The target is a putative restriction endonuclease domain-containing protein from Symmachiella.

Target sequence: MATTILITAEEYLLQAESDRPTELVKGVIYTMNPPGFRHGQICSRIAFLLQGFLEENPTGTVVCNDSGVITQRNPDTVRGADVAYYSYQTVPRGQAPEGYPPGPPDIVFEVLSPNDQVANIKQKTSEYLRVGVAVVCVVDDRQRSITTYRARDQTDVLDETDELTFPNEMPGFVVPVAKIFA

Starting binder sequence: MTFEEKLLILIKDYAEELEWMISNGGASEEKIEEVIQSMIQTVARHIERYIERQEEEEEEEER

The predicted pose of the binder on its target:
């Protein structure tokens, strides 16, 4: 039986690049399947719409490409968020950290892939909310819907006839959900 | 999608969360009850907003 050495989030950040995406879960590095074309297309649309708003309304920074979010310590878990938004209260303008930001993002988007397991999505959502992410958006291309999760009874299901808004996190941001799935 | 279809998706989402909590172990009866109450409140809020939209649309059509 091989002994598994648990890796910290800081050690994980310094790992050599892998040919495949990874996540750190309770101190163990797992390799993931590369995402498909549609997954990337949707992520790109989300990032574009957020960035377009932020250029006219600079309230924070959008990051993508599985930027790491620490969701647990001792042992450490780091999730690669598909798209995340950090307000300037968390990451001040012009002060991109070398390592992890000093706090969690305000908004996280997780875009479902065809083989994602419900239990894993529920686990990730719970982790994000627990560390203080204000809203988690689970984006389901098969349903053409976005489910938004907030603490304390504020789950909403949005379809292509609805608008996505973040009145507390990005006041004035309004986009038709249909644009995300276009 | 119809309001009914959207509401069913929402209810299914809560059912999946409850199943996950039970299967993942350690969920207390208190936490399970909290999720059930969250579902009731969220469903009620969606119904209230739907009724409000129907009333607004009727008022605009009557203009």
């Amino acid at each position: 039986m091989a002994t598994t050495i648990l890796i910290t989030a800081e050690e994980y950040l310094l790992q050599a690049e892998s040919d495949r995406p990874t996540e750190l879960v309770k101190g163990v590095i797992y390799t993931m399947n590369p995402p498909g074309f549609r997954h990337g297309q949707i992520c790109s649309r989300i990032a574009f719409l957020l960035q377009g708003f932020l250029e006219e309304n600079p309230t924070g920074t959008v990051v993508c490409n599985d930027s790491g979010v620490i969701t647990q310590r001792n042992p450490d878990t780091v999730r690669g968020a598909d798209v995340a938004y950090y307000s300037y209260q968390t990451v001040p303008r012009g002060q991109a950290p070398e390592g992890y930001p000093p706090g969690p993002p305000d908004i996280v988007f997780e875009v479902l892939s065809p083989n994602d397991q419900v239990a894993n999505i529920k686990q990730k959502t719970s982790e994000y909310l627990r560390v203080g992410v204000a809203v988690v958006c689970v984006v389901d291309d098969r349903q053409r819907s976005i489910t938004t999760y907030r603490a304390r009874d504020q789950t909403d299901v949005l379809d292509e006839t609805d608008e996505l808004t973040f009145p507390n996190e990005m006041p004035g941001f309004v986009v038709p959900v249909a644009k995300i799935f276009a | 999608m119809t309001f009914e279809e959207k509401l069913l998706i929402l209810i299914k989402d809560y059912a999946e969360e409850l199943e996950w909590m039970i299967s993942n172990g350690g969920a207390s009866e208190e936490k399970i009850e909290e999720v059930i109450q969250s579902m009731i409140q969220t469903v009620a809020r969606h119904i209230e907003r739907y009724i409000e939209r129907q009333e607004e649309e009727e008022e605009e059509e009557e203009r």

All structures and binding effects described here are predicted by computation and have not been measured experimentally.

The first candidate changes the starting binder's Ser38 to His and Arg49 to Asn, and the predicted outcome is a loss of binding. Both sites lie in helix 2. Ser38 hydrogen-bonds to target Asp153, and His38 bonds to its backbone, while binder Thr42 loses its own bond there. Asn49 gives up the salt bridge to target Asp156. Either replacement could be responsible, and the starting design remains the baseline.

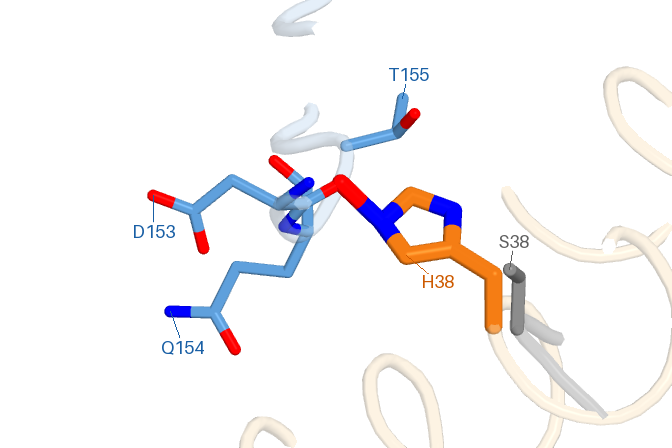
Ser38 to His near target Asp153, Gln154 and Thr155, with the old side chain gray, the new one orange and target residues blue. Dashes in these pictures mark polar contacts in a single prediction; only those that persist from model to model count as bonds in the text.

With Met1 to Arg and Ile9 to Thr, modelled binding is far worse than the baseline's. The N-terminal Met1 rests against target Asp159, and Ile9, in helix 1, against target Gln143 and Val157. Both replacements make a nonpolar side chain polar, which may weaken this patch, but the variant has no reliable placement to inspect.

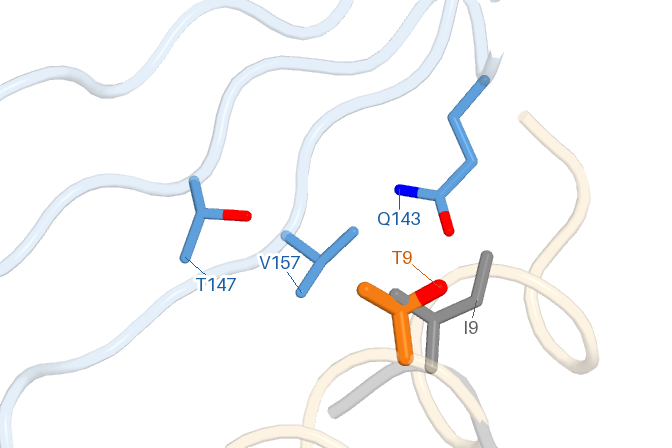
Ile9 to Thr, overlaid on the baseline pose, with target Gln143, Thr147 and Val157.

A binder carrying Leu10 to Met and Arg45 to Lys is predicted to underperform the baseline by a wide margin. Leu10 covers the target strand at Thr155 and Val157, while Arg45 bonds to the backbone of target Asp153 and pairs with Asp156. The variant's position is unresolved. Lysine keeps the charge, so arginine's broader hydrogen-bonding group or leucine's branched shape may matter.

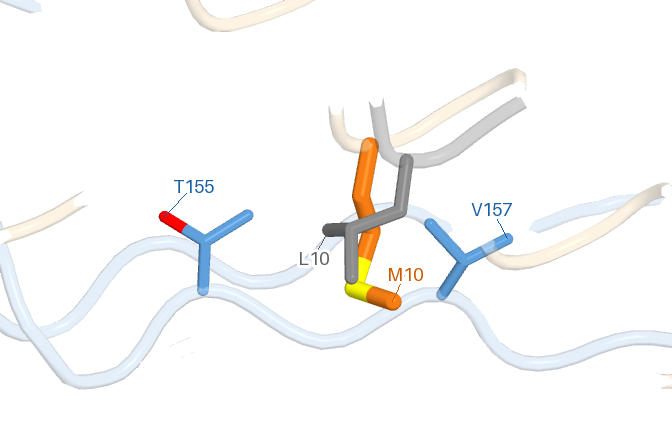
Leu10 to Met beside target Thr155 and Val157.

When Ser38 goes to Ala and Arg49 to Leu, computed binding holds steady. Ala38 still touches target Asp153 without serine's hydrogen bond, and Leu49 loses the bridge to target Asp156. Binder Tyr14 and Lys31 form new contacts with Asp153, perhaps compensating. Neither original side chain appears essential, and the baseline is unchanged.

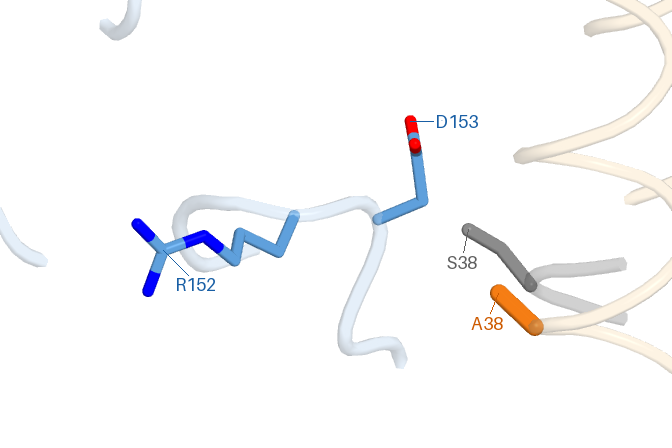
Ser38 to Ala beside target Arg152 and Asp153.

The predicted outcome of Ile9 to Val with Gly26 to Glu is a large improvement. The smaller Val9 keeps isoleucine's contacts with target Gln143 and Val157, and loop position 26 makes no lasting target contact before or after. Elsewhere, binder Glu17 gains a salt bridge to target Arg152, which Val35 also touches. The local contacts do not explain the gain or credit it to either replacement. Both are kept in the new baseline.

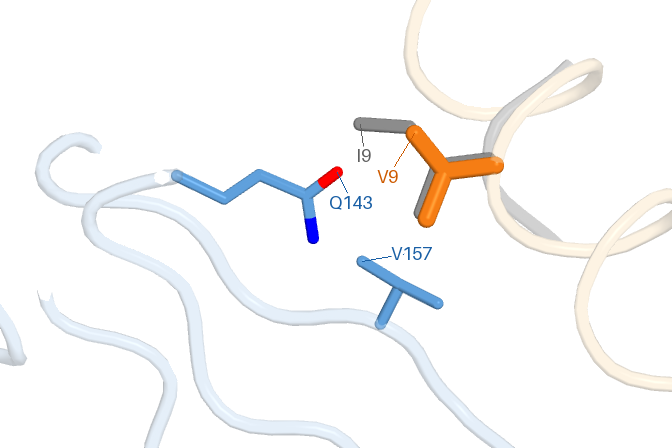
Ile9 to Val beside target Gln143 and Val157.

The candidate with Trp20 to Phe, Ser38 to Ala and Thr42 to Asn performs on par with the baseline in the prediction. Phe20 still lies against Ala119, Lys122 and Gln123 of the target helix, but loses tryptophan's contact with Ser126 and its bond to the Ala119 backbone. An aromatic face may supply most of what is needed here. Ala38 preserves the packing against target Arg152 and Asp153, and Asn42 shifts a hydrogen bond from the target backbone at Asp153 to Thr155. None is retained.

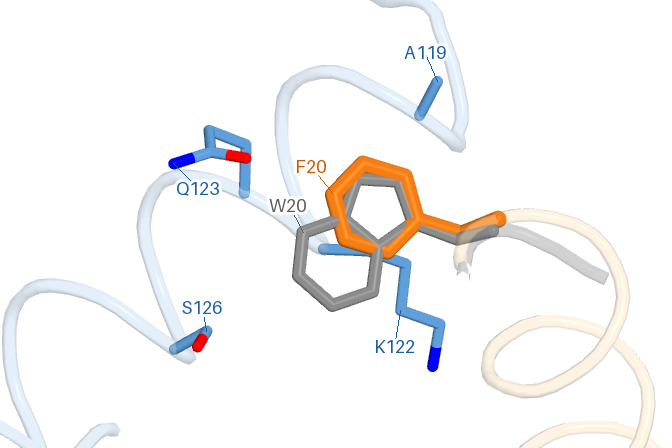
Trp20 to Phe with target Ala119, Lys122, Gln123 and Ser126.

Carrying Glu17 to Thr and Thr42 to Asn, the binder matches the baseline in predicted binding. Thr17, in helix 1, exchanges the bridge to target Arg152 for a hydrogen bond to Lys122. Asn42 only grazes the target, while binder Tyr14 moves from the target backbone at Arg152 to Asp153 and Thr155. Gains and losses seem to balance, and the baseline stands.

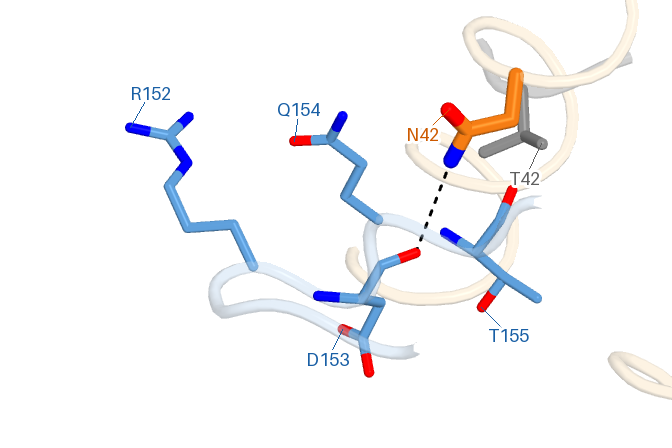
Thr42 to Asn near target Arg152, Asp153, Gln154 and Thr155.

Changing Ser23 to Ala and Arg53 to Lys leaves modelled binding about level. Neither position, in helix 1 and helix 2 respectively, holds a persistent target contact before or after, which fits the neutral result. Neither replacement is adopted.

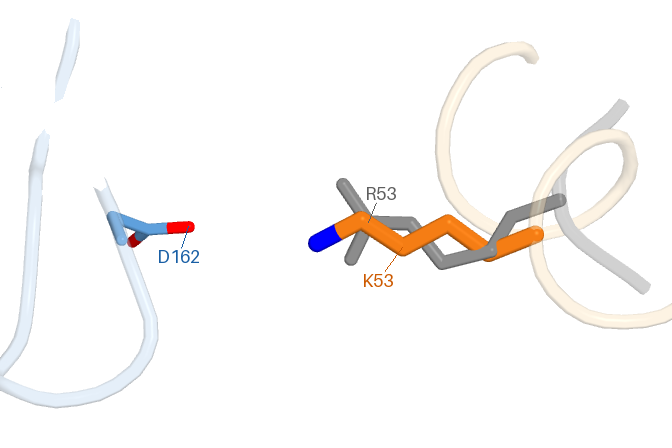
Arg53 to Lys near target Asp162.

For Tyr14 to Thr, Ser38 to Pro and Arg45 to Tyr, the computed outcome is a large loss. In the baseline, Tyr14 bonds to the target backbone at Arg152, Ser38 touches Arg152 and Asp153, and Arg45 binds both the nearby backbone and Asp156. No dependable complex emerges. Threonine's short reach, proline's distortion of helix 2 and the lost positive charge are all plausible causes.

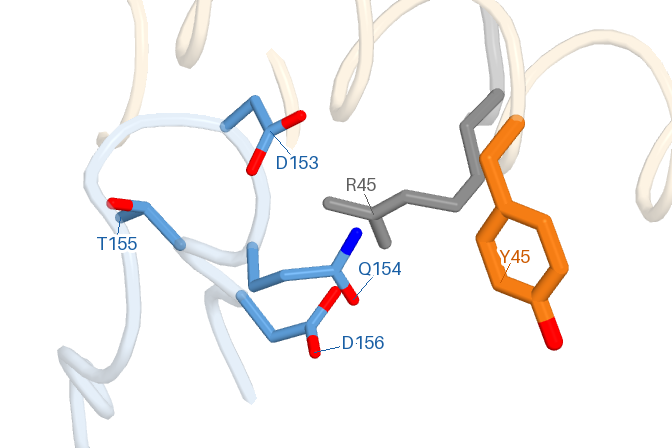
Arg45 to Tyr, overlaid on the baseline pose, with target Asp153, Gln154, Thr155 and Asp156.

The variant with Leu10 to Lys, Asp13 to Glu and Arg49 to Tyr is predicted to bind far worse than the baseline. Its pose is uncertain. Lys10 would put a charge against target Thr155 and Val157, and the longer Glu13 could disturb aspartate's salt bridge to target Lys122 and hydrogen bond to Tyr149. Because the Arg49 bridge to target Asp156 is dispensable in an earlier candidate, the helix 1 replacements are likelier causes.

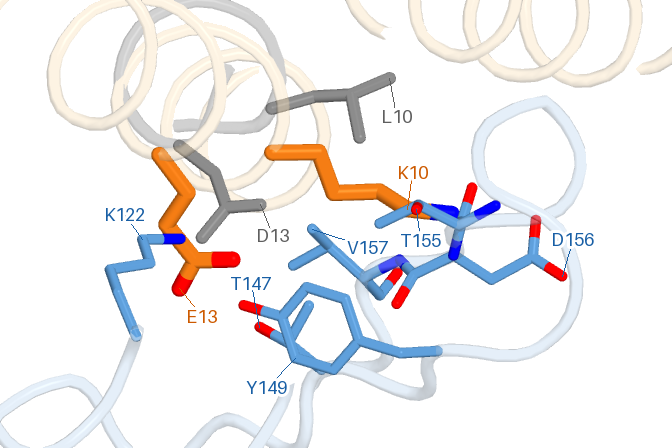
Leu10 to Lys and Asp13 to Glu, overlaid on the baseline pose, with target Lys122, Thr147, Tyr149, Thr155, Asp156 and Val157.

A binder with Glu17 to Thr and Ile36 to Leu falls far short of the baseline in modelled binding, and cannot be placed reliably. Thr17 removes the bridge to target Arg152, a change tolerated earlier alongside Asn42. Ile36, in helix 2, has no regular target contact. Leucine might disturb the binder's own packing, or Thr17 might depend on Asn42, but the contacts do not settle this.

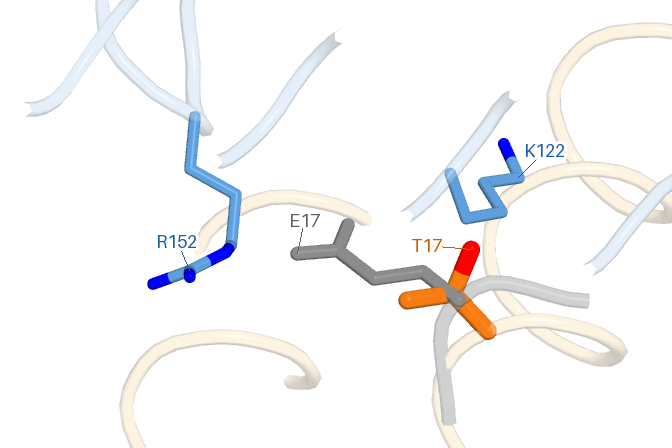
Glu17 to Thr, overlaid on the baseline pose, with target Lys122 and Arg152.

With Met1 to Leu, Glu17 to Ile and Arg45 to Ser, predicted binding drops sharply. The original residues touch target Gln143 and Asp159, Lys122 and Arg152, and the Asp153 to Asp156 stretch, respectively. Ile17 and Ser45 cannot form salt bridges, which may contribute, although no trustworthy arrangement is available to check.

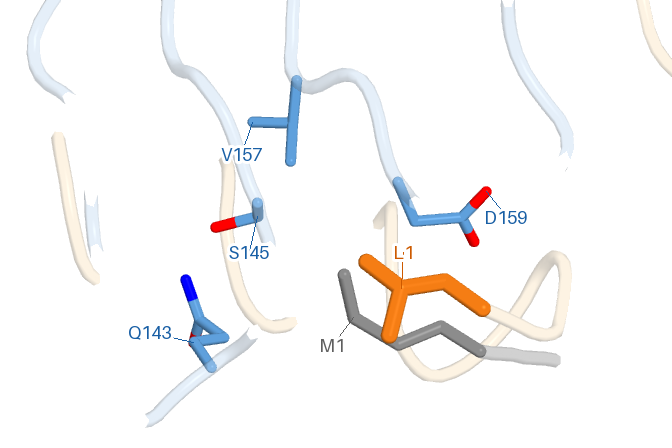
Met1 to Leu, overlaid on the baseline pose, with target Gln143, Ser145, Val157 and Asp159.

The modelled outcome of Glu16 to Met, His46 to Arg and Arg49 to Ser is a large loss. Glu16 lies against target Val118, while His46 and Arg49 meet target Asp156 from helix 2. The variant finds no well-defined position. Moving the arginine one helical turn may spoil the geometry at Asp156, though Met16 could also contribute.

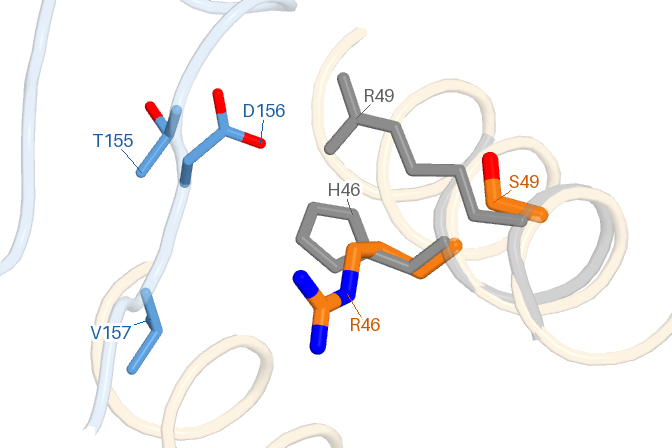
His46 to Arg and Arg49 to Ser, overlaid on the baseline pose, with target Thr155, Asp156 and Val157.

The candidate combining Glu17 to Thr, Lys31 to Arg and Thr42 to Asn is predicted to perform better than the baseline. Thr17 leaves target Arg152 and hydrogen-bonds to Lys122, Asn42 trades its predecessor's backbone bond for packing against target Gln154, and binder Tyr14 again bonds to the target backbone at Asp153 and Thr155. Arg31, in helix 2, forms a salt bridge to target Asp153, where the baseline's lysine has no stable contact. Thr17 and Asn42 together are neutral without it, so Arg31 appears to supply the gain, perhaps through its longer reach. All three enter the baseline.

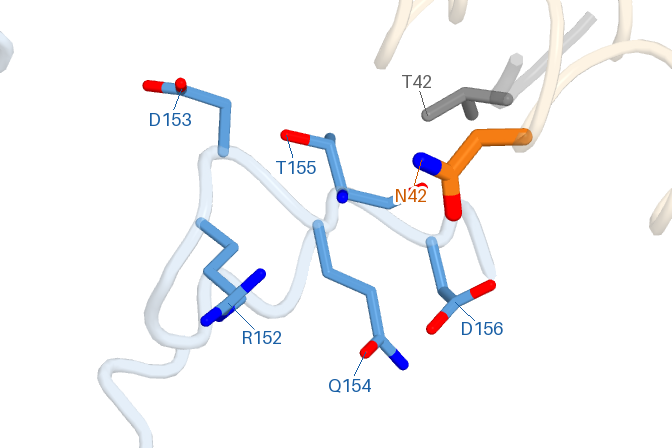
Thr42 to Asn with target Arg152, Asp153, Gln154, Thr155 and Asp156.

Bearing Val9 to Leu, Leu10 to Met and Arg53 to Tyr, the binder underperforms this baseline in computed binding. Leu9 keeps target Val157 but loses Gln143, and Met10 only brushes target Thr155 and Val157. Tyr53 forfeits a salt bridge that Arg53 now makes with target Asp162. Looser packing and the lost charge may both count, and the replacements are discarded.

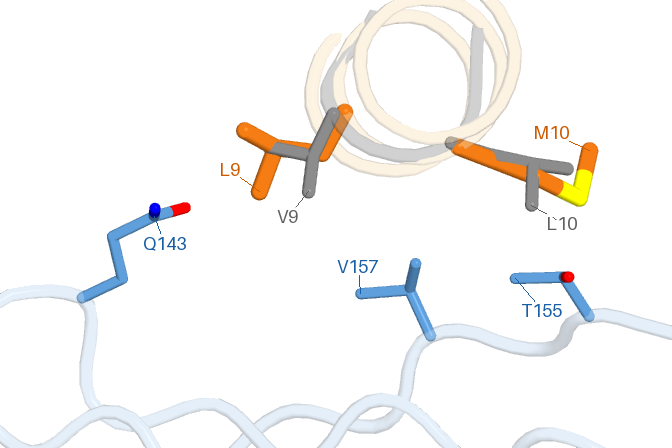
Val9 to Leu and Leu10 to Met with target Gln143, Thr155 and Val157.

When Lys6 goes to Arg, Tyr14 to Leu and Arg53 to Gln, predicted binding drops. Arg6, in helix 1, preserves lysine's bridges to target Asp159 and Asp162 and adds a hydrogen bond to Thr161. Leu14 still touches target Thr155 but lacks the hydroxyl that bonds to the backbone, and Gln53 loses the Asp162 bridge. A baseline bridge from binder Glu26 to target Arg130 also disappears. These losses probably outweigh the added bond, and the baseline is kept.

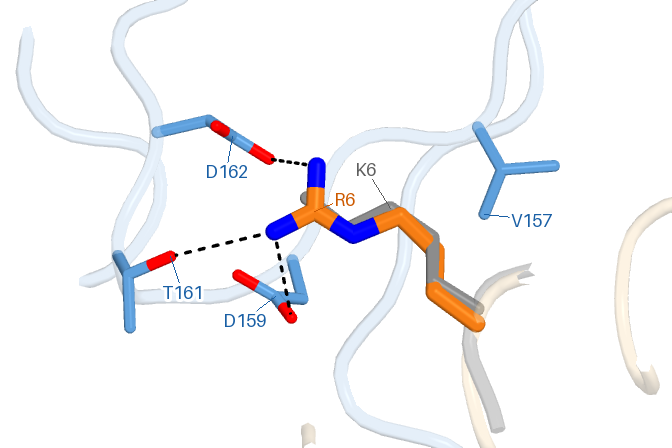
Lys6 to Arg with target Val157, Asp159, Thr161 and Asp162.

The best design carries Ile9 to Val, Glu17 to Thr, Gly26 to Glu, Lys31 to Arg and Thr42 to Asn. It is predicted to bind far better than the starting design, with a confidently modelled interface.

Final binder sequence: MTFEEKLLVLIKDYAETLEWMISNGEASEERIEEVIQSMIQNVARHIERYIERQEEEEEEEER

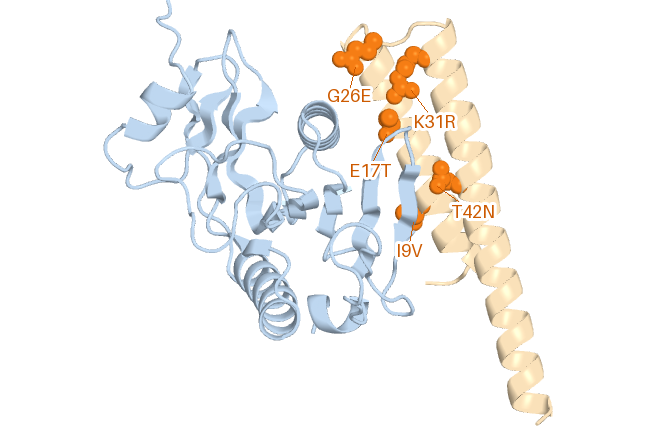
The final complex, with the target pale blue, the binder pale orange and side chains that differ from the start as orange spheres.

The predictions favor a binder that covers the target strand at Thr155 and Val157 with branched nonpolar side chains, Val9 and Leu10, and bonds to the neighboring backbone through Tyr14. Against the target helix, they favor Asp13 and Thr17 at Lys122 and an aromatic residue at position 20, with Glu26 placed to meet target Arg130. The target's acidic residues call for positive partners: Arg31 for Asp153, Arg45 for Asp156, and Lys6 and Arg53 around Asp159 and Asp162. Binder position 38 accepts serine or alanine, and the Arg49 bridge can be spared in at least one setting.

The predictions disfavor variants that replace Met1, Leu10, Tyr14 or Arg45, make position 9 polar, or put proline in helix 2, and they counsel caution at Asp13, Ile36 and His46. Because each of these changes comes with others, its individual cost remains an inference.